# Refining a nanobody against a methylated-DNA–protein-cysteine S-methyltransferase

The target was methylated-DNA–[protein]-cysteine S-methyltransferase from unclassified Candidatus Micrarchaeota, possibly a single domain of it.

Target sequence: MAGEFEENVFSACAQIERGRVSTYMDIAKAIGRPGAARAVGNVLNKNRKKSVPCHRVVRSEGRVGGFAKGGRERQRMLGKEGIETRKGRIVDFGGRFRRLRCIFK

Starting nanobody, numbered sequentially along the chain: QVQLQESGGGSVQAGGSLTLSCAASGYISSNNLMGWFRQAPGKENEGVAAILRKNPLGTYADSVKGRFTISRDNAKDTVYLRMNSLKPEDTAIYYCASLPLYVDDPDDYRYWGQGTQVTVSS

In silico complex, binder last:
């Protein structure tokens, strides 16, 4: 059974629309755990559900990684949504990024 | 004109359960979240739980972990907060609200209900 932290991470990630992205840090902030970006990454790396679009969650400043560590596959999935990447970074990251609202303190 | 009306508040003994309802009238954007907030005497308003129209999963404050469940019935435009294992510290006025999901939403429409009192005695 997933813990409440994991459930909150999946719920916040599932809110990211096709053609948009968020960051691990923004997900952590949205669920009221601003220091938990690394833990968010760990939860999303375990994701098996297609309803949770973990490929839309990227590192700071739109970094998706190079061709190592699954970066090529992430860049391909983003490309299917019209999100261009170049040298491991999202082109027009500011236009793709949407900040999720946090209702927690 | 959007109106949110809460119901289901009341008094219960510690360990008891209550279910709050929030009926919405009028149009609320599919990009708005629906949420429950509460304010206890002498304390600041705090978010309790939130749910999005398209996503059946809710998010929860740590203080209500495993005890509260948010859900919705889209056919009735109603959001529920089922509260189990209630504690005296859950005593508060509970407010239903609708807020834009995205911080940068240019259509920044926010709606609040009038509040419903929940009192949990030891």
């Amino acid at each position: 059974m997933a813990g409440e932290f994991e459930e909150n991470v999946f719920s916040a990630c599932a809110q990211i629309e096709r053609g948009r992205v968020s960051t691990y840090m923004d997900i952590a902030k949205a669920i009221g755990r601003p220091g938990a970006a690394r833990a968010v990454g760990n939860v999303l790396n375990k994701n098996r559900k297609k309803s949770v679009p973990c490929h839309r969650v990227v590192r700071s400043e739109g970094r998706v990684g190079g061709f190592a560590k699954g970066g090529r596959e992430r860049q391909r999935m983003l490309g299917k949504e019209g999100i261009e990447t170049r040298k491991g970074r999202i082109v027009d990251f500011g236009g793709r990024f949407r900040r999720l609202r946090c209702i927690f303190k | 004109q959007v109106q949110l009306q809460e119901s289901g508040g009341g008094s219960v003994q510690a360990g008891g359960s209550l279910t709050l309802s929030c009926a919405a009238s009028g149009y609320i954007s599919s990009n708005n979240l629906m949420g429950w907030f509460r304010q206890a005497p002498g304390k600041e308003n705090e978010g309790v739980a939130a749910i999005l129209r398209k996503n059946p999963l809710g998010t929860y404050a740590d203080s209500v972990k495993g005890r509260f469940t948010i859900s919705r019935d889209n056919a009735k435009d109603t959001v529920y907060l089922r509260m189990n294992s209630l504690k005296p510290e859950d005593t508060a006025i509970y407010y239903c609200a609708s807020l834009p999901l995205y911080v940068d939403d240019p259509d920044d429409y926010r709606y609040w209900g009038q509040g419903t009192q929940v009192t949990v005695s030891s």

All structures and binding effects described here were predicted from computer models, not measured.

Round 1. L101Y+D104F changed two positions in the binder's CDR3. L101 had rested against target Q15 and L100 and shared a backbone hydrogen bond with target R101, while D104 formed a salt bridge with target R98. The variant ranked far worse than the starting design, with no reliable binding pose. Crowding by tyrosine or loss of the charge pair could have been responsible.

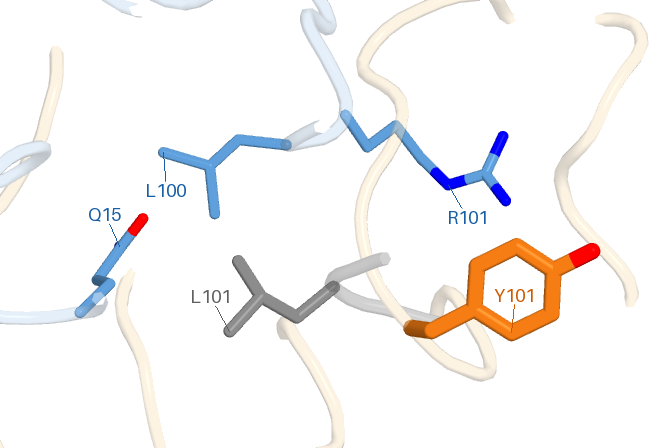
L101Y overlaid on the earlier pose near target Q15, L100 and R101, with the old side chain gray, the new one orange and target residues blue. In every panel, a dashed line is a polar contact in that particular model; the description keeps to bonds found in a majority of the models.

Round 2. L33I+L101E altered the same binder leucine along with L33 in CDR1, which only grazed target R101 and I103. This pair ranked far worse and could not be placed with confidence. Glutamate may have been too polar for a spot beside target L100, though its effect was not separated from that of L33I.

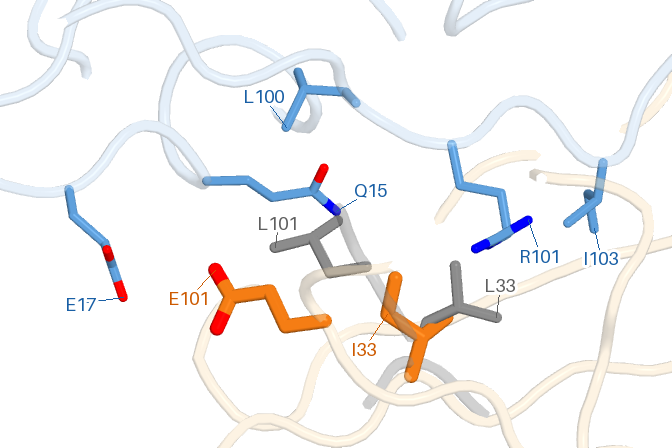
L101E and L33I overlaid on the earlier pose near target Q15, E17, L100, R101 and I103.

Round 3. Before N31R+N55F, binder N31 in CDR1 had brushed target E17, and N55 in CDR2 had hydrogen-bonded to the backbone of target S11. The variant ranked better and became the working design. R31 now lay against target E17, and F55 spread across target S11, A14, S51 and V52. Binder L57 lost its packing on target S11, and D104 its salt bridge. A broad ring on small residues and a positive charge near a glutamate were both plausible gains.

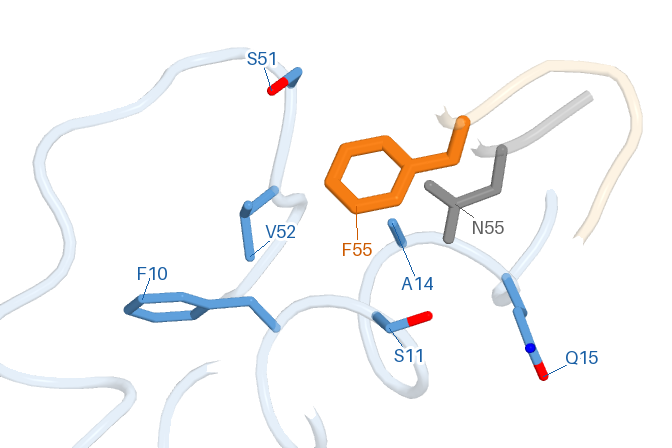
N55F beside target S11, A14, S51 and V52.

Round 4. F55P+Y102S+V103S replaced the new phenylalanine and two CDR3 residues. Binder Y102 had hydrogen-bonded to the backbone of target E17 and lain against E17, R98 and L100. Binder V103 had paired its backbone with target R99 and touched R99 and R101. The result ranked far worse, without a dependable pose, probably because the smaller side chains gave up too much contact surface at once.

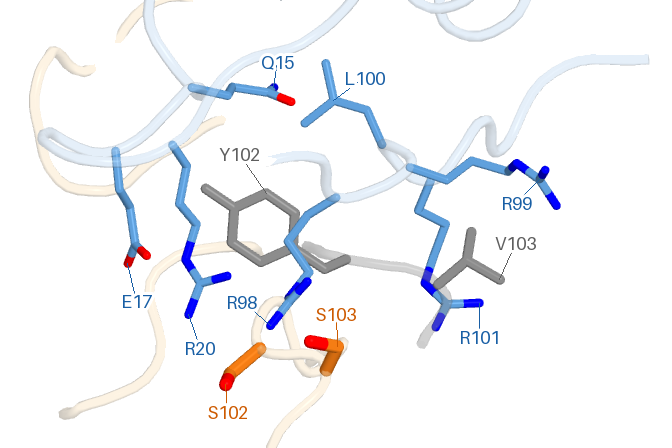
Y102S and V103S overlaid on the earlier pose near target E17, R98, R99, L100 and R101.

Round 5. L52I+P100G changed binder L52, a CDR2 residue resting on target Q15, and P100, whose backbone hydrogen-bonded to target R101. The pair ranked far worse, and its placement was uncertain. Glycine can make the same backbone bond, so the old contacts offered no clear explanation.

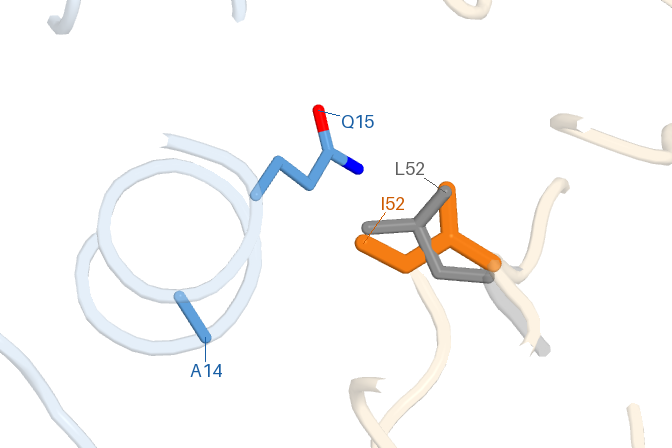
L52I overlaid on the earlier pose near target A14 and Q15.

Round 6. L52H+L57S+D104W involved the binder's contact with target Q15, the backbone hydrogen bond from L57 to target S11, and D104, by now only skimming target R98 and R99. It ranked far worse. H52 still met target Q15, but S57 hardly reached S11 and W104 found no lasting partner. Binder Y102 gained a hydrogen bond to target E17, while framework G47 lost its backbone bond to target I103. Losing two backbone anchors likely outweighed that gain.

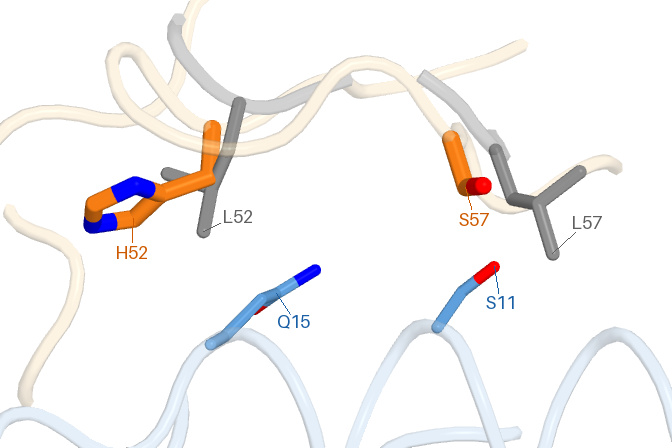
L57S and L52H beside target S11 and Q15.

Round 7. L52Y+Y102F enlarged the binder residue on target Q15 and removed the hydroxyl from the ring beside target E17, R98 and L100. The ranking was essentially unchanged, and the working design was kept. Y52 reached target S11 and A12 as well as Q15, whereas F102 held on to R98 and L100 but lost E17. Gain and loss may have cancelled.

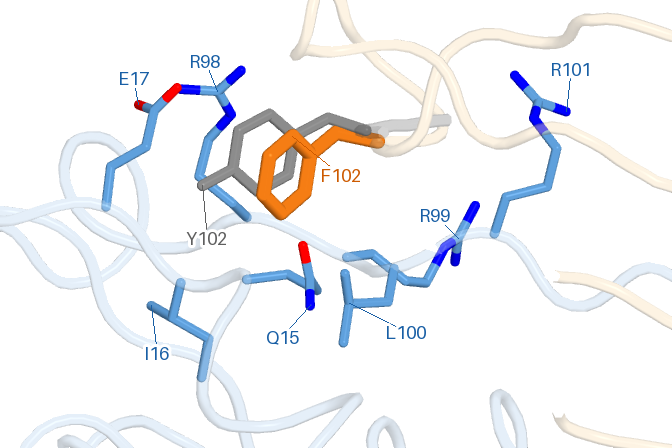
Y102F beside target E17, R98 and L100.

Round 8. P100G was tested alone, at the binder proline whose backbone bonded to target R101. It ranked far worse and yielded no trustworthy pose, so this substitution was enough to account for round 5. Proline restricts the backbone, and with these particular neighbors, glycine may have left CDR3 too loose.

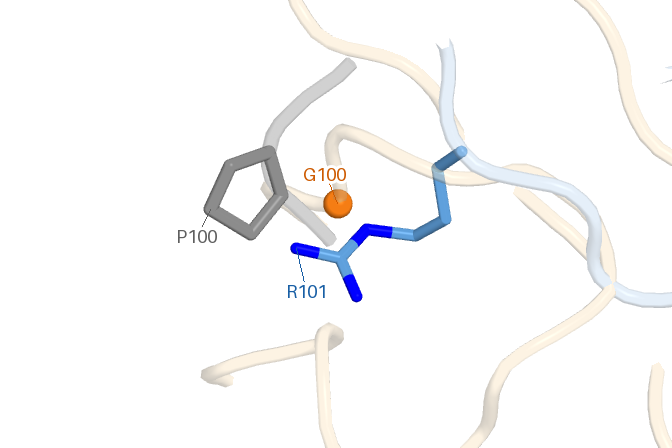
P100G overlaid on the earlier pose near target R101.

Round 9. A50D+G58D put two acids into CDR2, where binder A50 had sat against target I103 and G58 had made only glancing contact with target N8 and S11. The variant ranked far worse, its pose unresolved. Burying a charge against isoleucine is usually costly, and the glycine's site may have had little spare room.

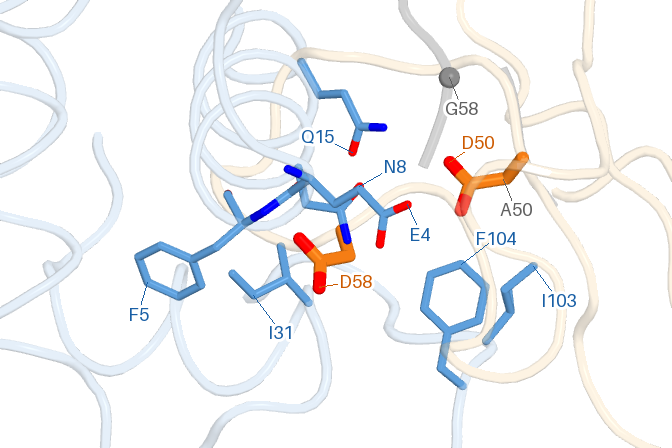
A50D and G58D overlaid on the earlier pose near target N8, I103 and F104.

Round 10. L33A+A50H+R110Y changed binder L33, by then resting on target R101 and I103; A50, also on I103; and R110, whose positive charge lay close to target R101. Together they ranked far worse, with no convincing pose. Any relief of charge repulsion may have been overwhelmed by disturbing the nonpolar cover over target I103.

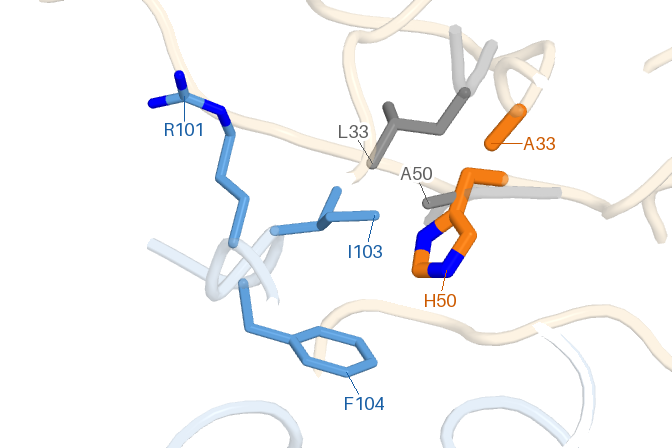
A50H and L33A beside target R101, I103 and F104.

Round 11. L57N made a polar residue of the binder leucine whose backbone bonded to target S11. This ranked worse. N57 hydrogen-bonded to target E7 instead, and binder D104 regained its salt bridge with target R98. Exposed polar contacts compete with water, so these may have been a poor exchange for the backbone bond.

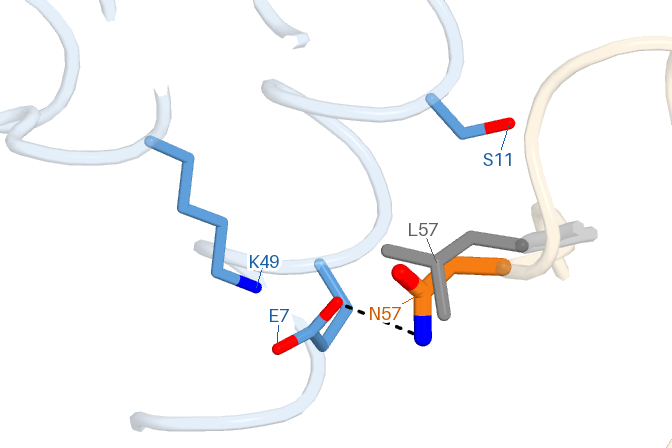
L57N beside target E7, S11 and K49.

Round 12. R31L+Y102P replaced two binder residues that leaned on target E17, the tyrosine also covering target R98 and L100. The variant ranked far worse and had no credible pose. It removed a complementary charge and a large ring, and proline may also have distorted CDR3.

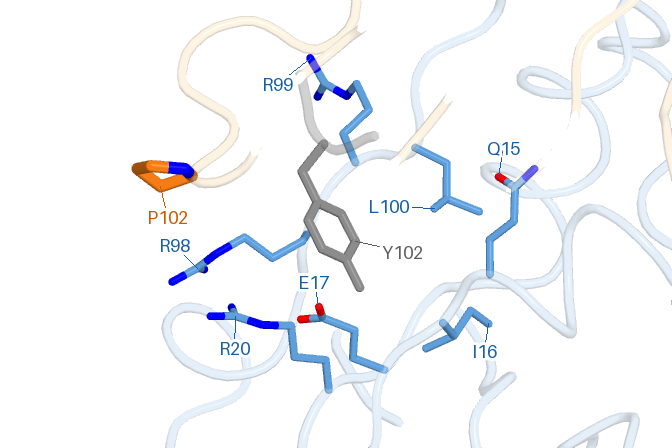
Y102P overlaid on the earlier pose near target E17, R98 and L100.

Round 13. L99F+Y102R altered binder L99, which lay against target R101, and that same tyrosine. Again the result ranked far worse, with its placement in doubt. Although arginine might pair with target E17, it would also sit near target R98, and the bulkier F99 may have fitted poorly.

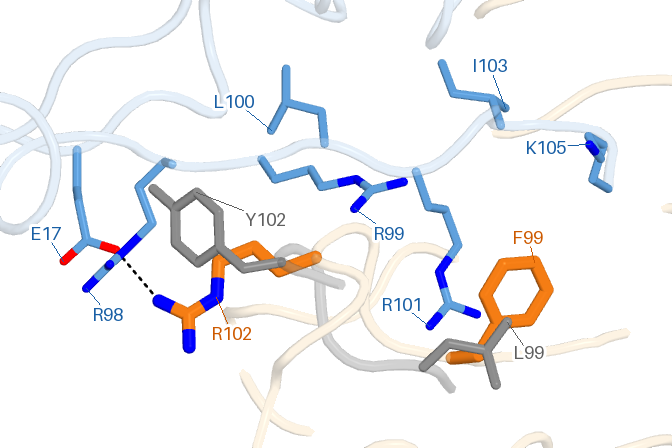
Y102R and L99F beside target E17, R98, L100 and R101.

Round 14. V103A shortened the binder side chain touching target R99 and R101. It ranked worse. A103 kept its backbone bond and packing with target R99 but no longer reached R101, and binder L101 slipped off target L100. New contacts from binder L52 to target A14 and from Y102 to target E17 and R101 did not compensate. The position seemed to need enough length to reach both arginines.

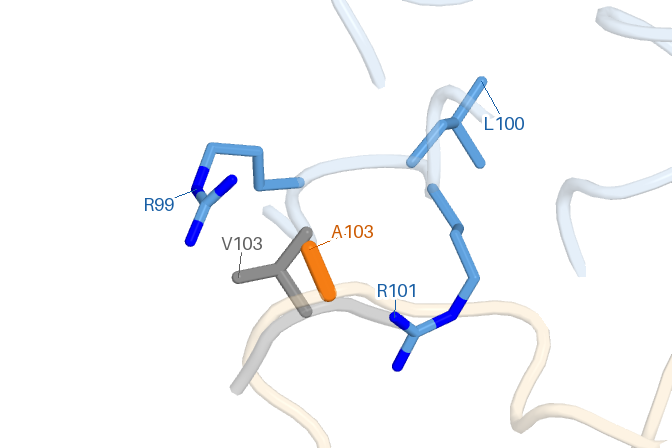
V103A beside target R99, L100 and R101.

Round 15. R31Y+F55W+L101Y introduced large aromatics where the binder had met target E17, the patch around target A14 and V52, and target Q15 and L100, respectively. The trio ranked far worse and gave no reliable pose. Crowding was a plausible cause, particularly as L101Y had also been part of round 1.

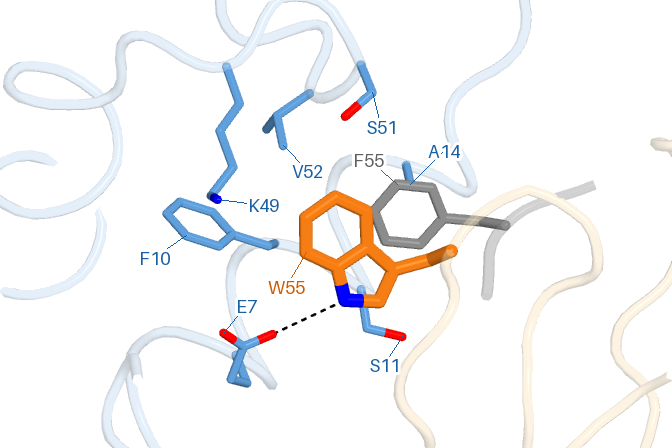
F55W beside target F10, S11, A14, S51 and V52.

Round 16. L52I+P100G+V103E combined the substitutions of round 5, at the contacts with target Q15 and R101, with an acid replacing the binder valine on target R99 and R101. This ranked better and became the working design. I52 touched target A14 and Q15, and G100 kept its backbone bond. E103 preserved valine's contacts and added a hydrogen bond to the backbone of target C102. Binder L101 shifted from target L100 to E17, Y102 gained hydrogen bonds to target E17 and R101, and A50 left target I103. Only V103E distinguished this variant from round 5, so it reversed the outcome in that background. Glutamate probably suited the positive surroundings and may have steadied the more flexible loop.

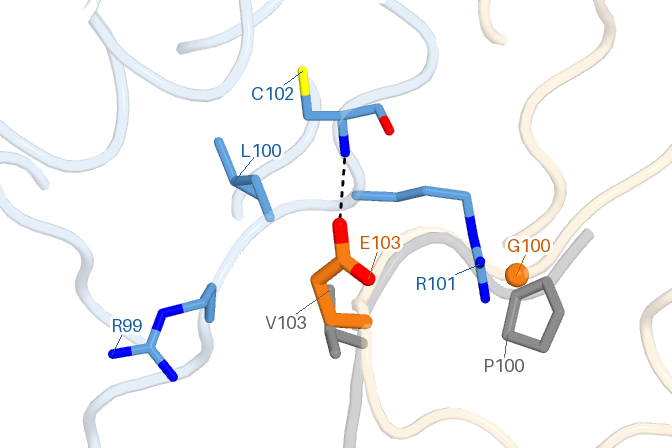
V103E and P100G beside target R99, L100, R101 and C102.

Round 17. I52L+F55N+L101V restored two original CDR2 residues and shortened a CDR3 leucine. Binder I52 had touched target A14 and Q15; F55 had covered F10, S11, A14, S51 and V52; and L101 had rested on Q15 and E17. The variant ranked far worse. L52 and V101 each packed only on target Q15, and N55 only on A14, although V101 kept its backbone bond. The combined loss of packing was the likely reason.

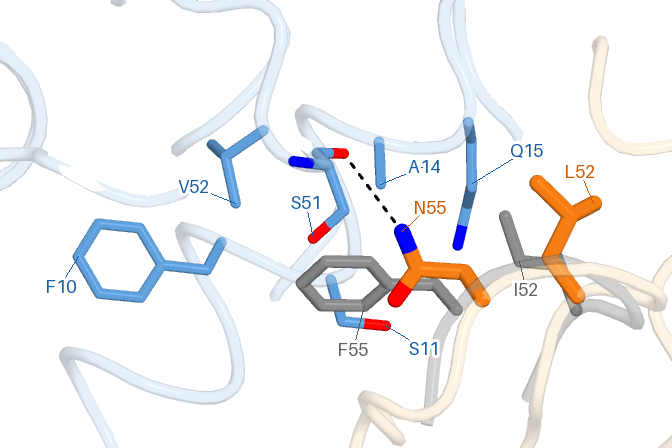
F55N and I52L beside target F10, S11, A14, Q15, S51 and V52.

Round 18. Y109N replaced a CDR3 tyrosine with no persistent target contact. It ranked better and was carried forward as the working design. N109 made no lasting contact either, so direct contacts did not explain the gain; an effect on loop shape was possible.

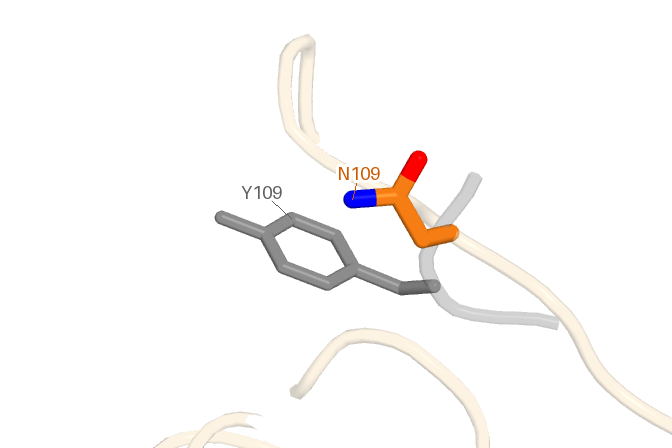
Y109N, with no target residue close enough to be drawn.

Round 19. L101H+Y102M changed binder L101, which lay on target Q15 and E17, and Y102, which hydrogen-bonded to target E17 and R101 and contacted E17, R98, R99 and L100. The pair ranked far worse, with no secure pose. Methionine lacks tyrosine's ring and hydroxyl, and histidine may have filled leucine's place poorly.

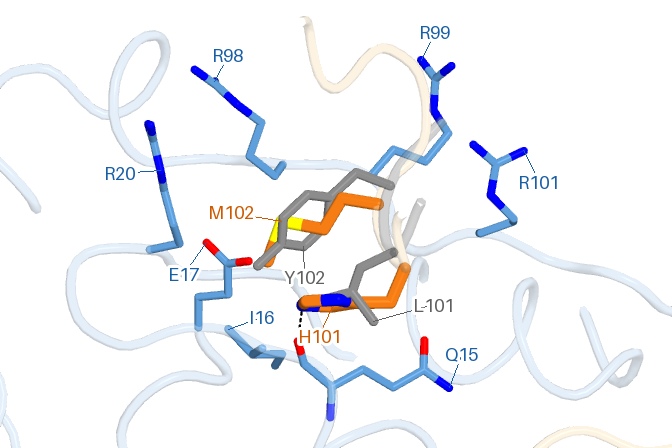
Y102M and L101H beside target Q15, E17, R98, R99 and R101.

The best design was that of round 18, carrying N31R+L52I+N55F+P100G+V103E+Y109N. It ranked far better than the start, and its interface was predicted with confidence.

Final sequence: QVQLQESGGGSVQAGGSLTLSCAASGYISSRNLMGWFRQAPGKENEGVAAIIRKFPLGTYADSVKGRFTISRDNAKDTVYLRMNSLKPEDTAIYYCASLGLYEDDPDDNRYWGQGTQVTVSS

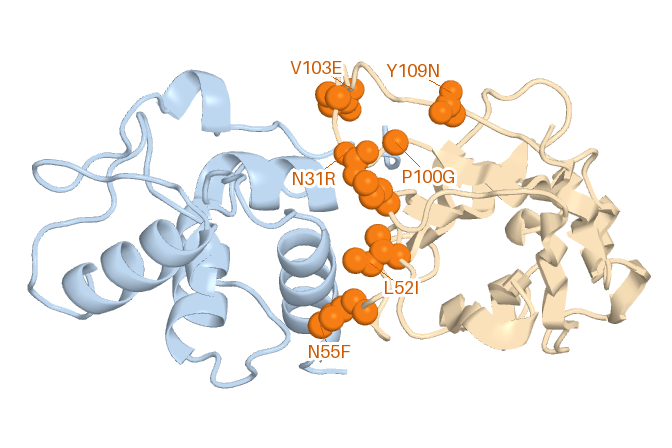
The final complex, with the target pale blue, the binder pale orange and the side chains that differ from the start as orange spheres.

For this target, the predictions favored a CDR3 whose backbone bonded to target R99 and R101, with leucine at binder 101, an aromatic at 102 and glutamate at 103. They also favored binder R31 forming a salt bridge with target E17, F55 covering the patch around target A14 and V52, a hydrophobic residue at 52 against target Q15, and L57 keeping its backbone bond to target S11. Binder N109 was preferred for unclear reasons. The unchanged framework supplied further support, with F37, G47 and A61 meeting target I103 and F104, and D62 pairing with target R33.

The predictions disfavored glycine at binder 100 without E103, alanine at 103 and asparagine at 57. Replacing L101, removing the ring at 102, or putting a charged or bulky polar residue at 50 also looked best avoided, though those changes were only tested alongside other substitutions.